# Substitutions in a minibinder against a baseplate wedge subunit

Our target was a baseplate wedge subunit: MSLYFTQFPIINYNITGKNSDLKAVVDIWRRVKVRSKIVNEISILDKYDVQEGDSPEVVAYKVYGSTDLFWIVCLMNNVVNRYYDWPLDEFTFQKFVADKYDNPEGIHHYEITQKSGRQSADGPSDYEHKLVVNSTTEGAVSVSNIQHERRLQDAKRQIKLLPPTYVSAFIEEFQLLINS

We started from this 69-residue minibinder: DEELIRIVRVLLEEAQEIIEILREIIEEIDRSGDGSDYIRQILESFLRIYQMNEKFLERFLKRLEKKAQ

Predicted structure:
């Protein structure tokens, strides 16, 4: 049983009295996450792509054999509030987009793919290789509101996991700390 | 194990960075007199949780470093 996460508040998707407040919190939290990005990647951590239906408990079960170890998954990925920090399921995502935008299929922005000398074969596209431009820019492609939001959700799906070989040591130190 | 120490140190640095950013945003909200008290309260709850994580990770790191000596 994990006592660590009993201390954390759970913020429900629908706890606000206004949709504008919910959208503002999401946008502020995205700004926090973008600004907090530290270059130091730890190579010993395992990478995992969150699948539809995966919760932290499901991932912990798949990787560690115990749903009770979900707190390790959350700690490694700074998942403090599941609505803001974990990928939304498809139903919740569709509702979020519909609440945020008058027209989910409306144009959010235009972009071009930045060309570089390393493109002898097209490399994977990501946000770092795309420039926001106006509609008159040659080669500009429209991005709808829902496409924009889906890209942001997809970025959340790539998480990092403590390899199983370190889990026993991690649990031992955690238990020592909570009992002191 | 030195690898576990490295993992915990990175987690601590991440928590510290998030705490700093949250404090800045909350101060901006207070200065502007902007908007909903609800938004401020949510951000403060995040700040307190990250402060607890920071304290936990600091103690964790100290124990791991001491154990490695």
């Amino acid at each position: 049983m994990s006592l660590y996460f009993t201390q954390f508040p759970i913020i429900n998707y629908n706890i606000t009295g206004k949709n504008s407040d919910l959208k503002a919190v999401v946008d502020i939290w995205r700004r926090v996450k973008v600004r907090s990005k530290i270059v130091n990647e730890i190579s010993i951590l395992d990478k995992y792509d969150v699948q539809e239906g995966d919760s932290p408990e499901v991932v912990a079960y798949k990787v560690y054999g115990s749903t009770d170890l979900f707190w390790i998954v959350c700690l490694m990925n700074n998942v403090v509030n599941r609505y803001y920090d974990w990928p939304l399921d498809e139903f919740t995502f569709q509702k979020f987009v519909a609440d945020k935008y008058d027209n989910p299929e409306g144009i959010h922005h235009y972009e071009i793919t930045q060309k570089s000398g390393r493109q002898s074969a097209d490399g994977p596209s990501d946000y770092e290789h795309k420039l926001v431009v106006n509609s008159t820019t040659e080669g500009a492609v429209s991005v709808s509101n829902i496409q924009h939001e889906r890209r942001l959700q997809d970025a959340k799906r790539q998480i990092k996991l403590l390899p199983p070989t370190y889990v026993s040591a991690f649990i031992e130190e955690f238990q020592l700390l909570i009992n002191s | 194990d030195e690898e576990l120490i490295r993992i915990v140190r990175v987690l601590l640095e991440e928590a510290q960075e998030i705490i700093e950013i949250l404090r800045e945003i909350i101060e901006e909200i207070d200065r502007s007199g902007d908007g909903s008290d609800y938004i401020r309260q949510i951000l403060e709850s995040f700040l307190r949780i990250y402060q607890m994580n920071e304290k936990f990770l600091e103690r964790f790191l100290k124990r791991l470093e001491k154990k490695a000596q």

Every structure and outcome here was computed, and none was checked by experiment.

## 1. E17D and N53R

We began with E17D in binder helix 1 and N53R in helix 2, and predicted affinity was higher. E17 had only grazed the target, whereas the shorter D17 hydrogen-bonded to target S36 and the backbone of K37. Binder position 53 traded a hydrogen bond to target Y4 for one to the backbone of L75. These bonds may have outweighed those lost by binder Y50 and R59, though we could credit neither substitution alone. This design became the reference, our best so far.

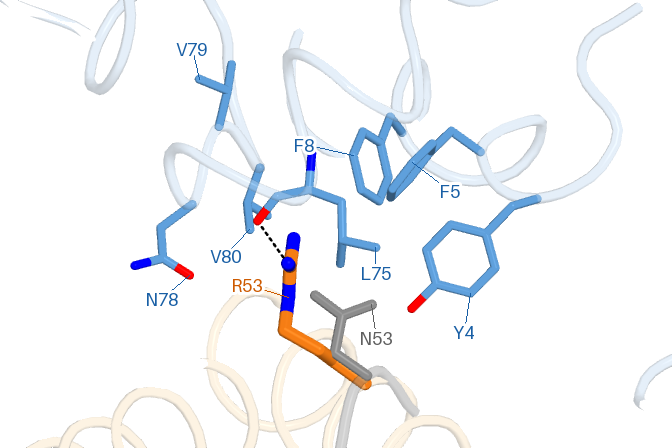
N53R, with the old side chain gray, the new one orange, and target residues including Y4 and L75 blue. Throughout, dashed lines are the polar contacts of just the one model drawn; the text goes by what most predictions agree on, which may be fewer bonds.

## 2. E3M and L11E

With E3M and L11E, the design ranked far worse, and the reference stayed. Binder E3 had rested against target I44 and Y166, and L11 against target L75 and M76. The model could not place the variant reliably, but burying a carboxylate against leucine and methionine was a plausible cost.

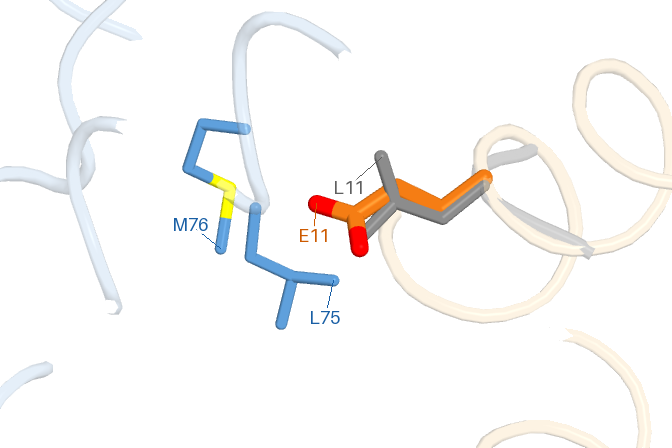
L11E, overlaid on the reference pose, beside target L75 and M76.

## 3. I7M and R63Y

Next came I7M with R63Y, a pair expected to reduce affinity sharply. Binder I7 had nestled among target I42, I44, L45 and M76, while R63 formed a salt bridge with target E173. No dependable pose emerged. Tyrosine could not supply that charge pairing, and flexible methionine may have fitted less well than branched isoleucine.

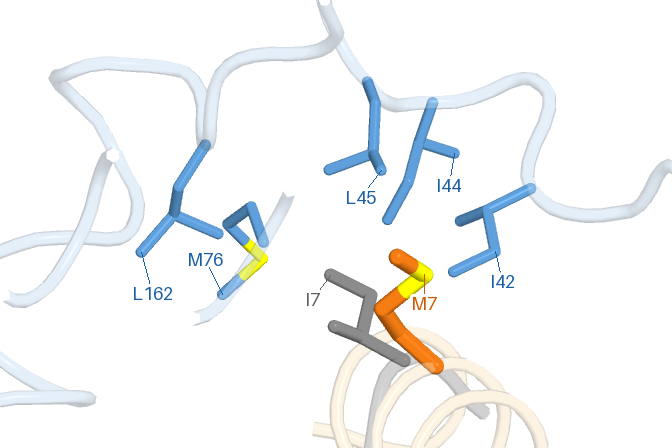
I7M, overlaid on the reference pose, among target I42, I44, L45 and M76.

## 4. I21Q and F56M

I21Q and F56M made the design less likely to bind, by the model. Binder I21 had lain against target V32, R35 and S36, and F56 against target F174 and L177. The new arrangement was uncertain, but adding polarity at one site and removing a ring at the other could each have weakened hydrophobic packing.

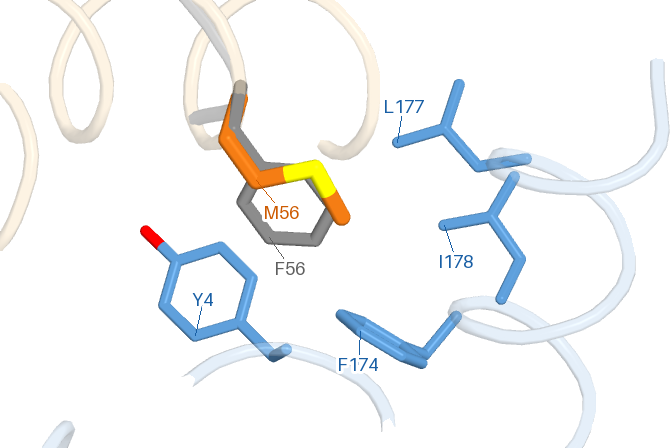
F56M, overlaid on the reference pose, near target Y4, F174 and L177.

## 5. L11F and R59L

For L11F with R59L, predicted affinity was much lower. Binder L11 had contacted target L75 and M76, and R59 had leaned on target L177. Phenylalanine was perhaps too bulky here, although with no trustworthy pose and two substitutions, the cause stayed open.

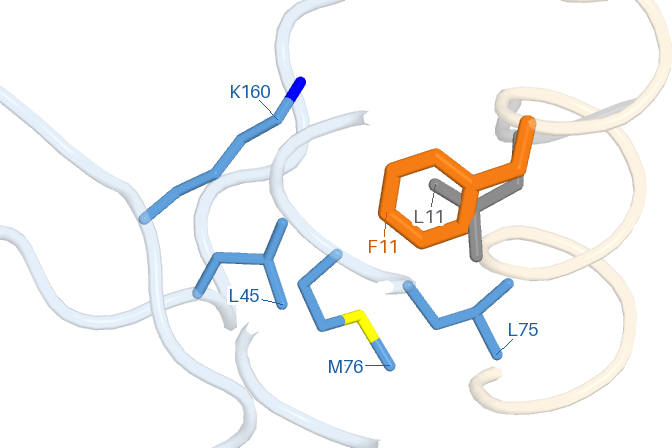
L11F near target L45, L75, M76 and K160.

## 6. I42T

A single substitution in helix 2, I42T, was expected to enhance affinity. Threonine kept isoleucine's contact with target V25, and binder Y38 now reached V25 too. The smaller side chain may have let its neighbor settle closer. We carried T42 into the new reference, alongside D17 and R53.

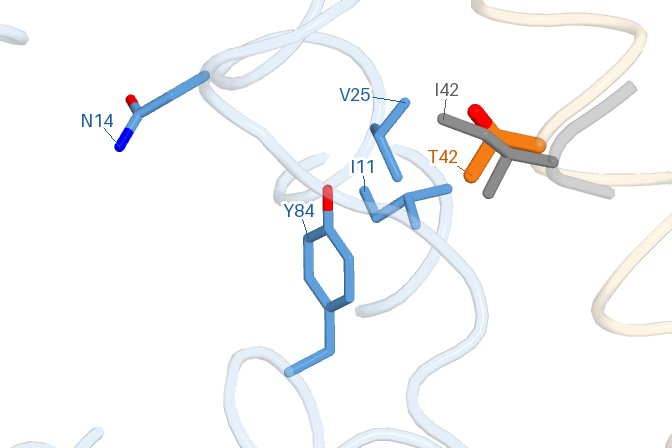
I42T with target I11, N14, V25 and Y84.

## 7. I39Y and F60V

Combining I39Y and F60V gave a design that ranked worse. Binder I39 had touched target D21, A24 and V25, and tyrosine retained only A24. Binder F60 had spanned target F170, E173, F174 and L177, and valine retained only E173. Contacts elsewhere came and went, so thinner packing at either site was just one possible explanation.

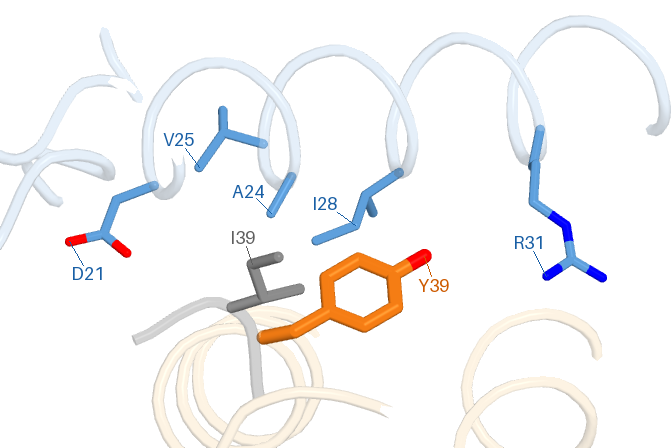
I39Y beside target D21, A24, V25 and I28.

## 8. E13D

What about E13D? Predicted affinity was essentially unchanged. Binder E13 had merely brushed target I38, and aspartate found no lasting partner, suggesting that this helix 1 position contributed little. We kept the reference.

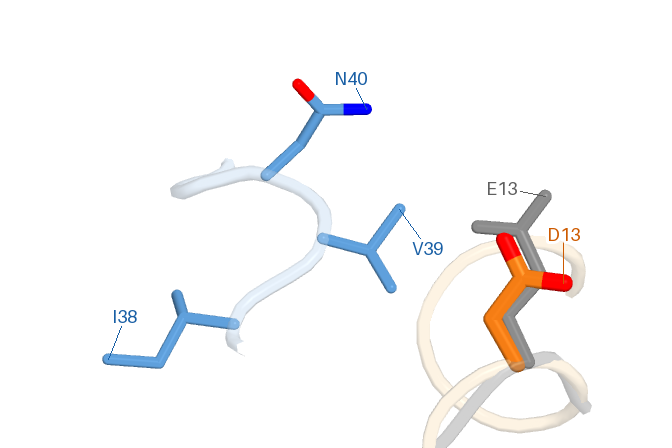
E13D near target I38, V39 and N40.

## 9. V10Q

V10Q left the design far less likely to bind, by the model. In helix 1, V10 had sat against target N40 and I42, and the glutamine variant had no reliable placement. Because this substitution came alone, we could pin the loss on it. The site apparently suited a compact hydrophobic group better than a longer polar one.

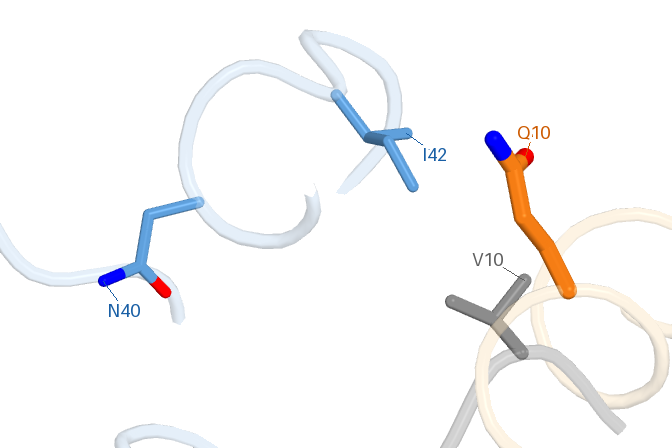
V10Q beside target N40 and I42.

## 10. Y38S and T42V

Y38S together with T42V ranked about level with the reference, which we retained. Binder Y38 had covered target G17, D21, L22 and V25, whereas serine offered a hydrogen bond to D21. Binder V42, like threonine, touched target V25. So the ring at position 38 seemed dispensable, at least in this pairing.

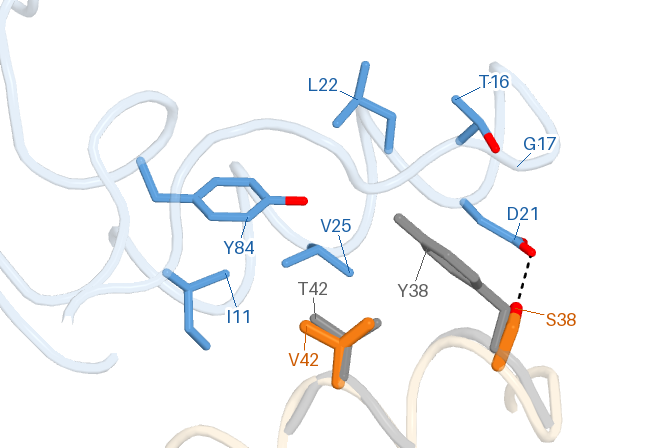
Y38S and T42V with target G17, D21, L22 and V25.

## 11. L4K

Near the start of helix 1, L4K was expected to reduce affinity greatly. Leucine had fitted against target Y166, A169 and F170. The model gave the lysine variant no convincing pose, but this largely nonpolar patch probably offered too little compensation for stripping water from a charge.

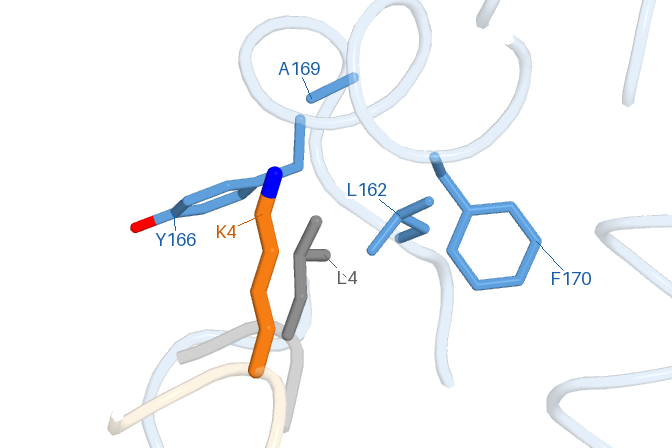
L4K, overlaid on the reference pose, near target Y166, A169 and F170.

## 12. R53N and F60A

With R53N and F60A, predicted affinity hardly moved, and the reference stood. Binder N53 touched target L75 without arginine's backbone hydrogen bond, and A60 only skimmed target F174 and L177. New contacts from binder I18, Y38 and F46 may have compensated. Notice that neither R53 nor F60 looked essential, which cast some suspicion on I39Y in design 7.

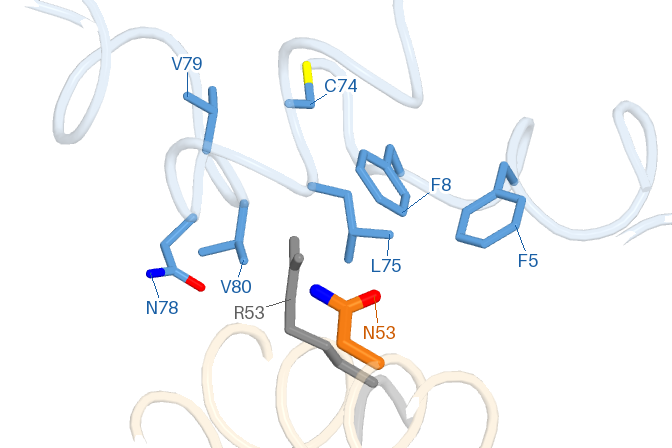
R53N near target F8, L75, N78 and V79.

## 13. L43E

The design carrying L43E ranked far worse. In helix 2, leucine had met target I28, while glutamate ended up against the negatively charged target D27. The binder shifted, and its I7 and D17 lost their contacts with target I42 and S36, respectively. Charge repulsion and lost hydrophobic packing probably both contributed.

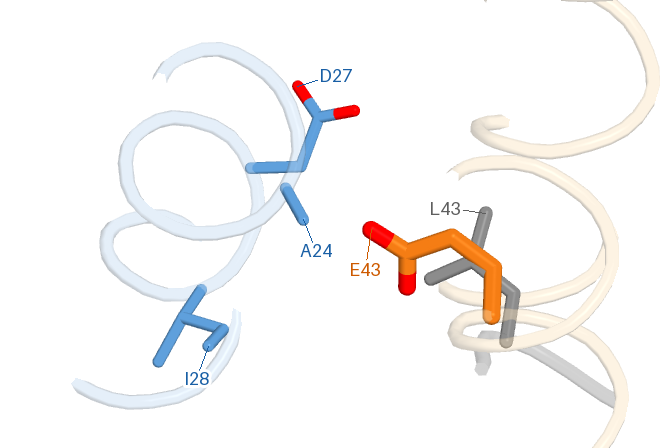
L43E with target A24, D27 and I28.

## 14. F46Y and R63P

Predicted affinity was much lower after F46Y and R63P. Binder F46 had lodged among target W29, V80, N81 and Y84. Tyrosine kept only N81 of these and hydrogen-bonded to target D85. Binder P63 lost the salt bridge to target E173, and proline may also have distorted helix 2. Either substitution could have been responsible.

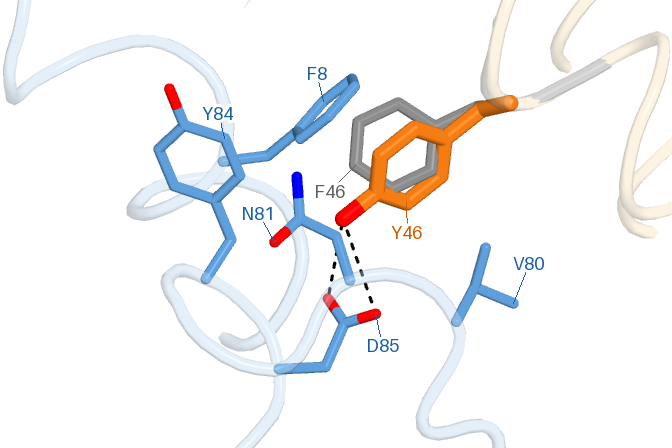
F46Y, with the old binder overlaid on the new pose, near target V80, N81, Y84 and D85.

## 15. Y38E and I39V

Y38E and I39V made the design far more likely to bind, by the model, and it became the reference. Binder E38 gave up tyrosine's packing and sat near target D21, a like charge. Binder V39 kept target D21 and V25 but lost A24. These contacts did not explain the gain, and neither substitution was tested alone.

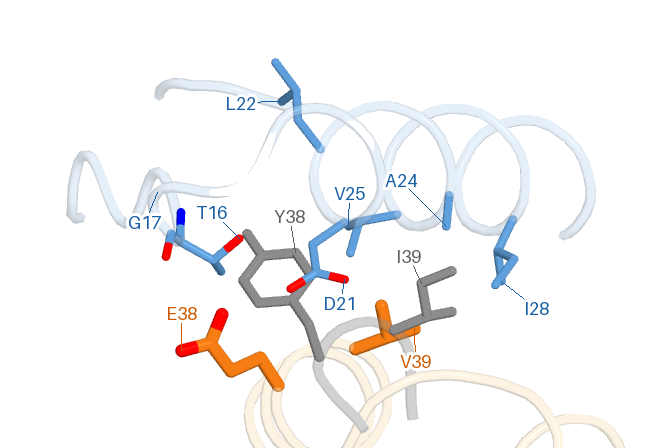
Y38E and I39V near target D21, L22, A24 and V25.

## What the predictions favored

Design 15 was the best overall, ranking far better than the start and carrying E17D, Y38E, I39V, I42T and N53R: DEELIRIVRVLLEEAQDIIEILREIIEEIDRSGDGSDEVRQTLESFLRIYQMREKFLERFLKRLEKKAQ

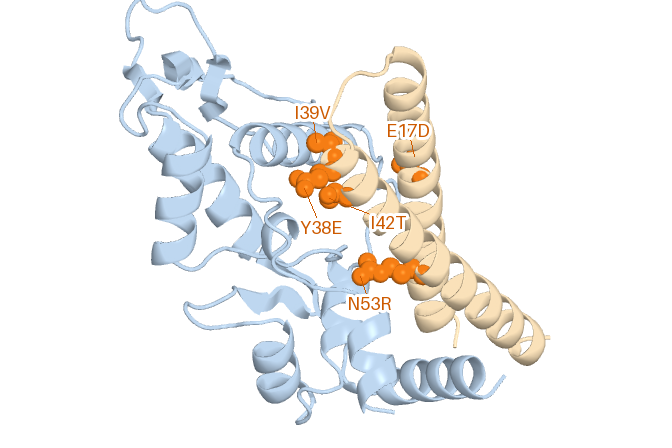
The whole final complex, with the target pale blue, the binder pale orange, and side chains that differ from the start as orange spheres.

So what did this target want? The predictions favored a closely fitted hydrophobic face across both binder helices. Single substitutions made the clearest case for binder L4 against target Y166 and F170, binder V10 against target I42, and binder L43 against target I28. Paired substitutions gave weaker support for keeping the binder's aliphatic I7, L11 and I21, its aromatic F46 and F56, and its positive R63 opposite target E173.

Near target D21 and V25, the model favored modestly sized, branched side chains, with valine at binder position 39 and threonine at 42, the valine tested only alongside E38. Binder positions 13, 38, 53 and 60 accepted alternatives in at least some designs.

Above all, the predictions argued against charged or long polar side chains at binder positions 4, 10 and 43, including an acid beside target D27. Less certainly, they disfavored charge at 11, aromatic bulk at 11 or 39, and giving up the salt bridge at 63.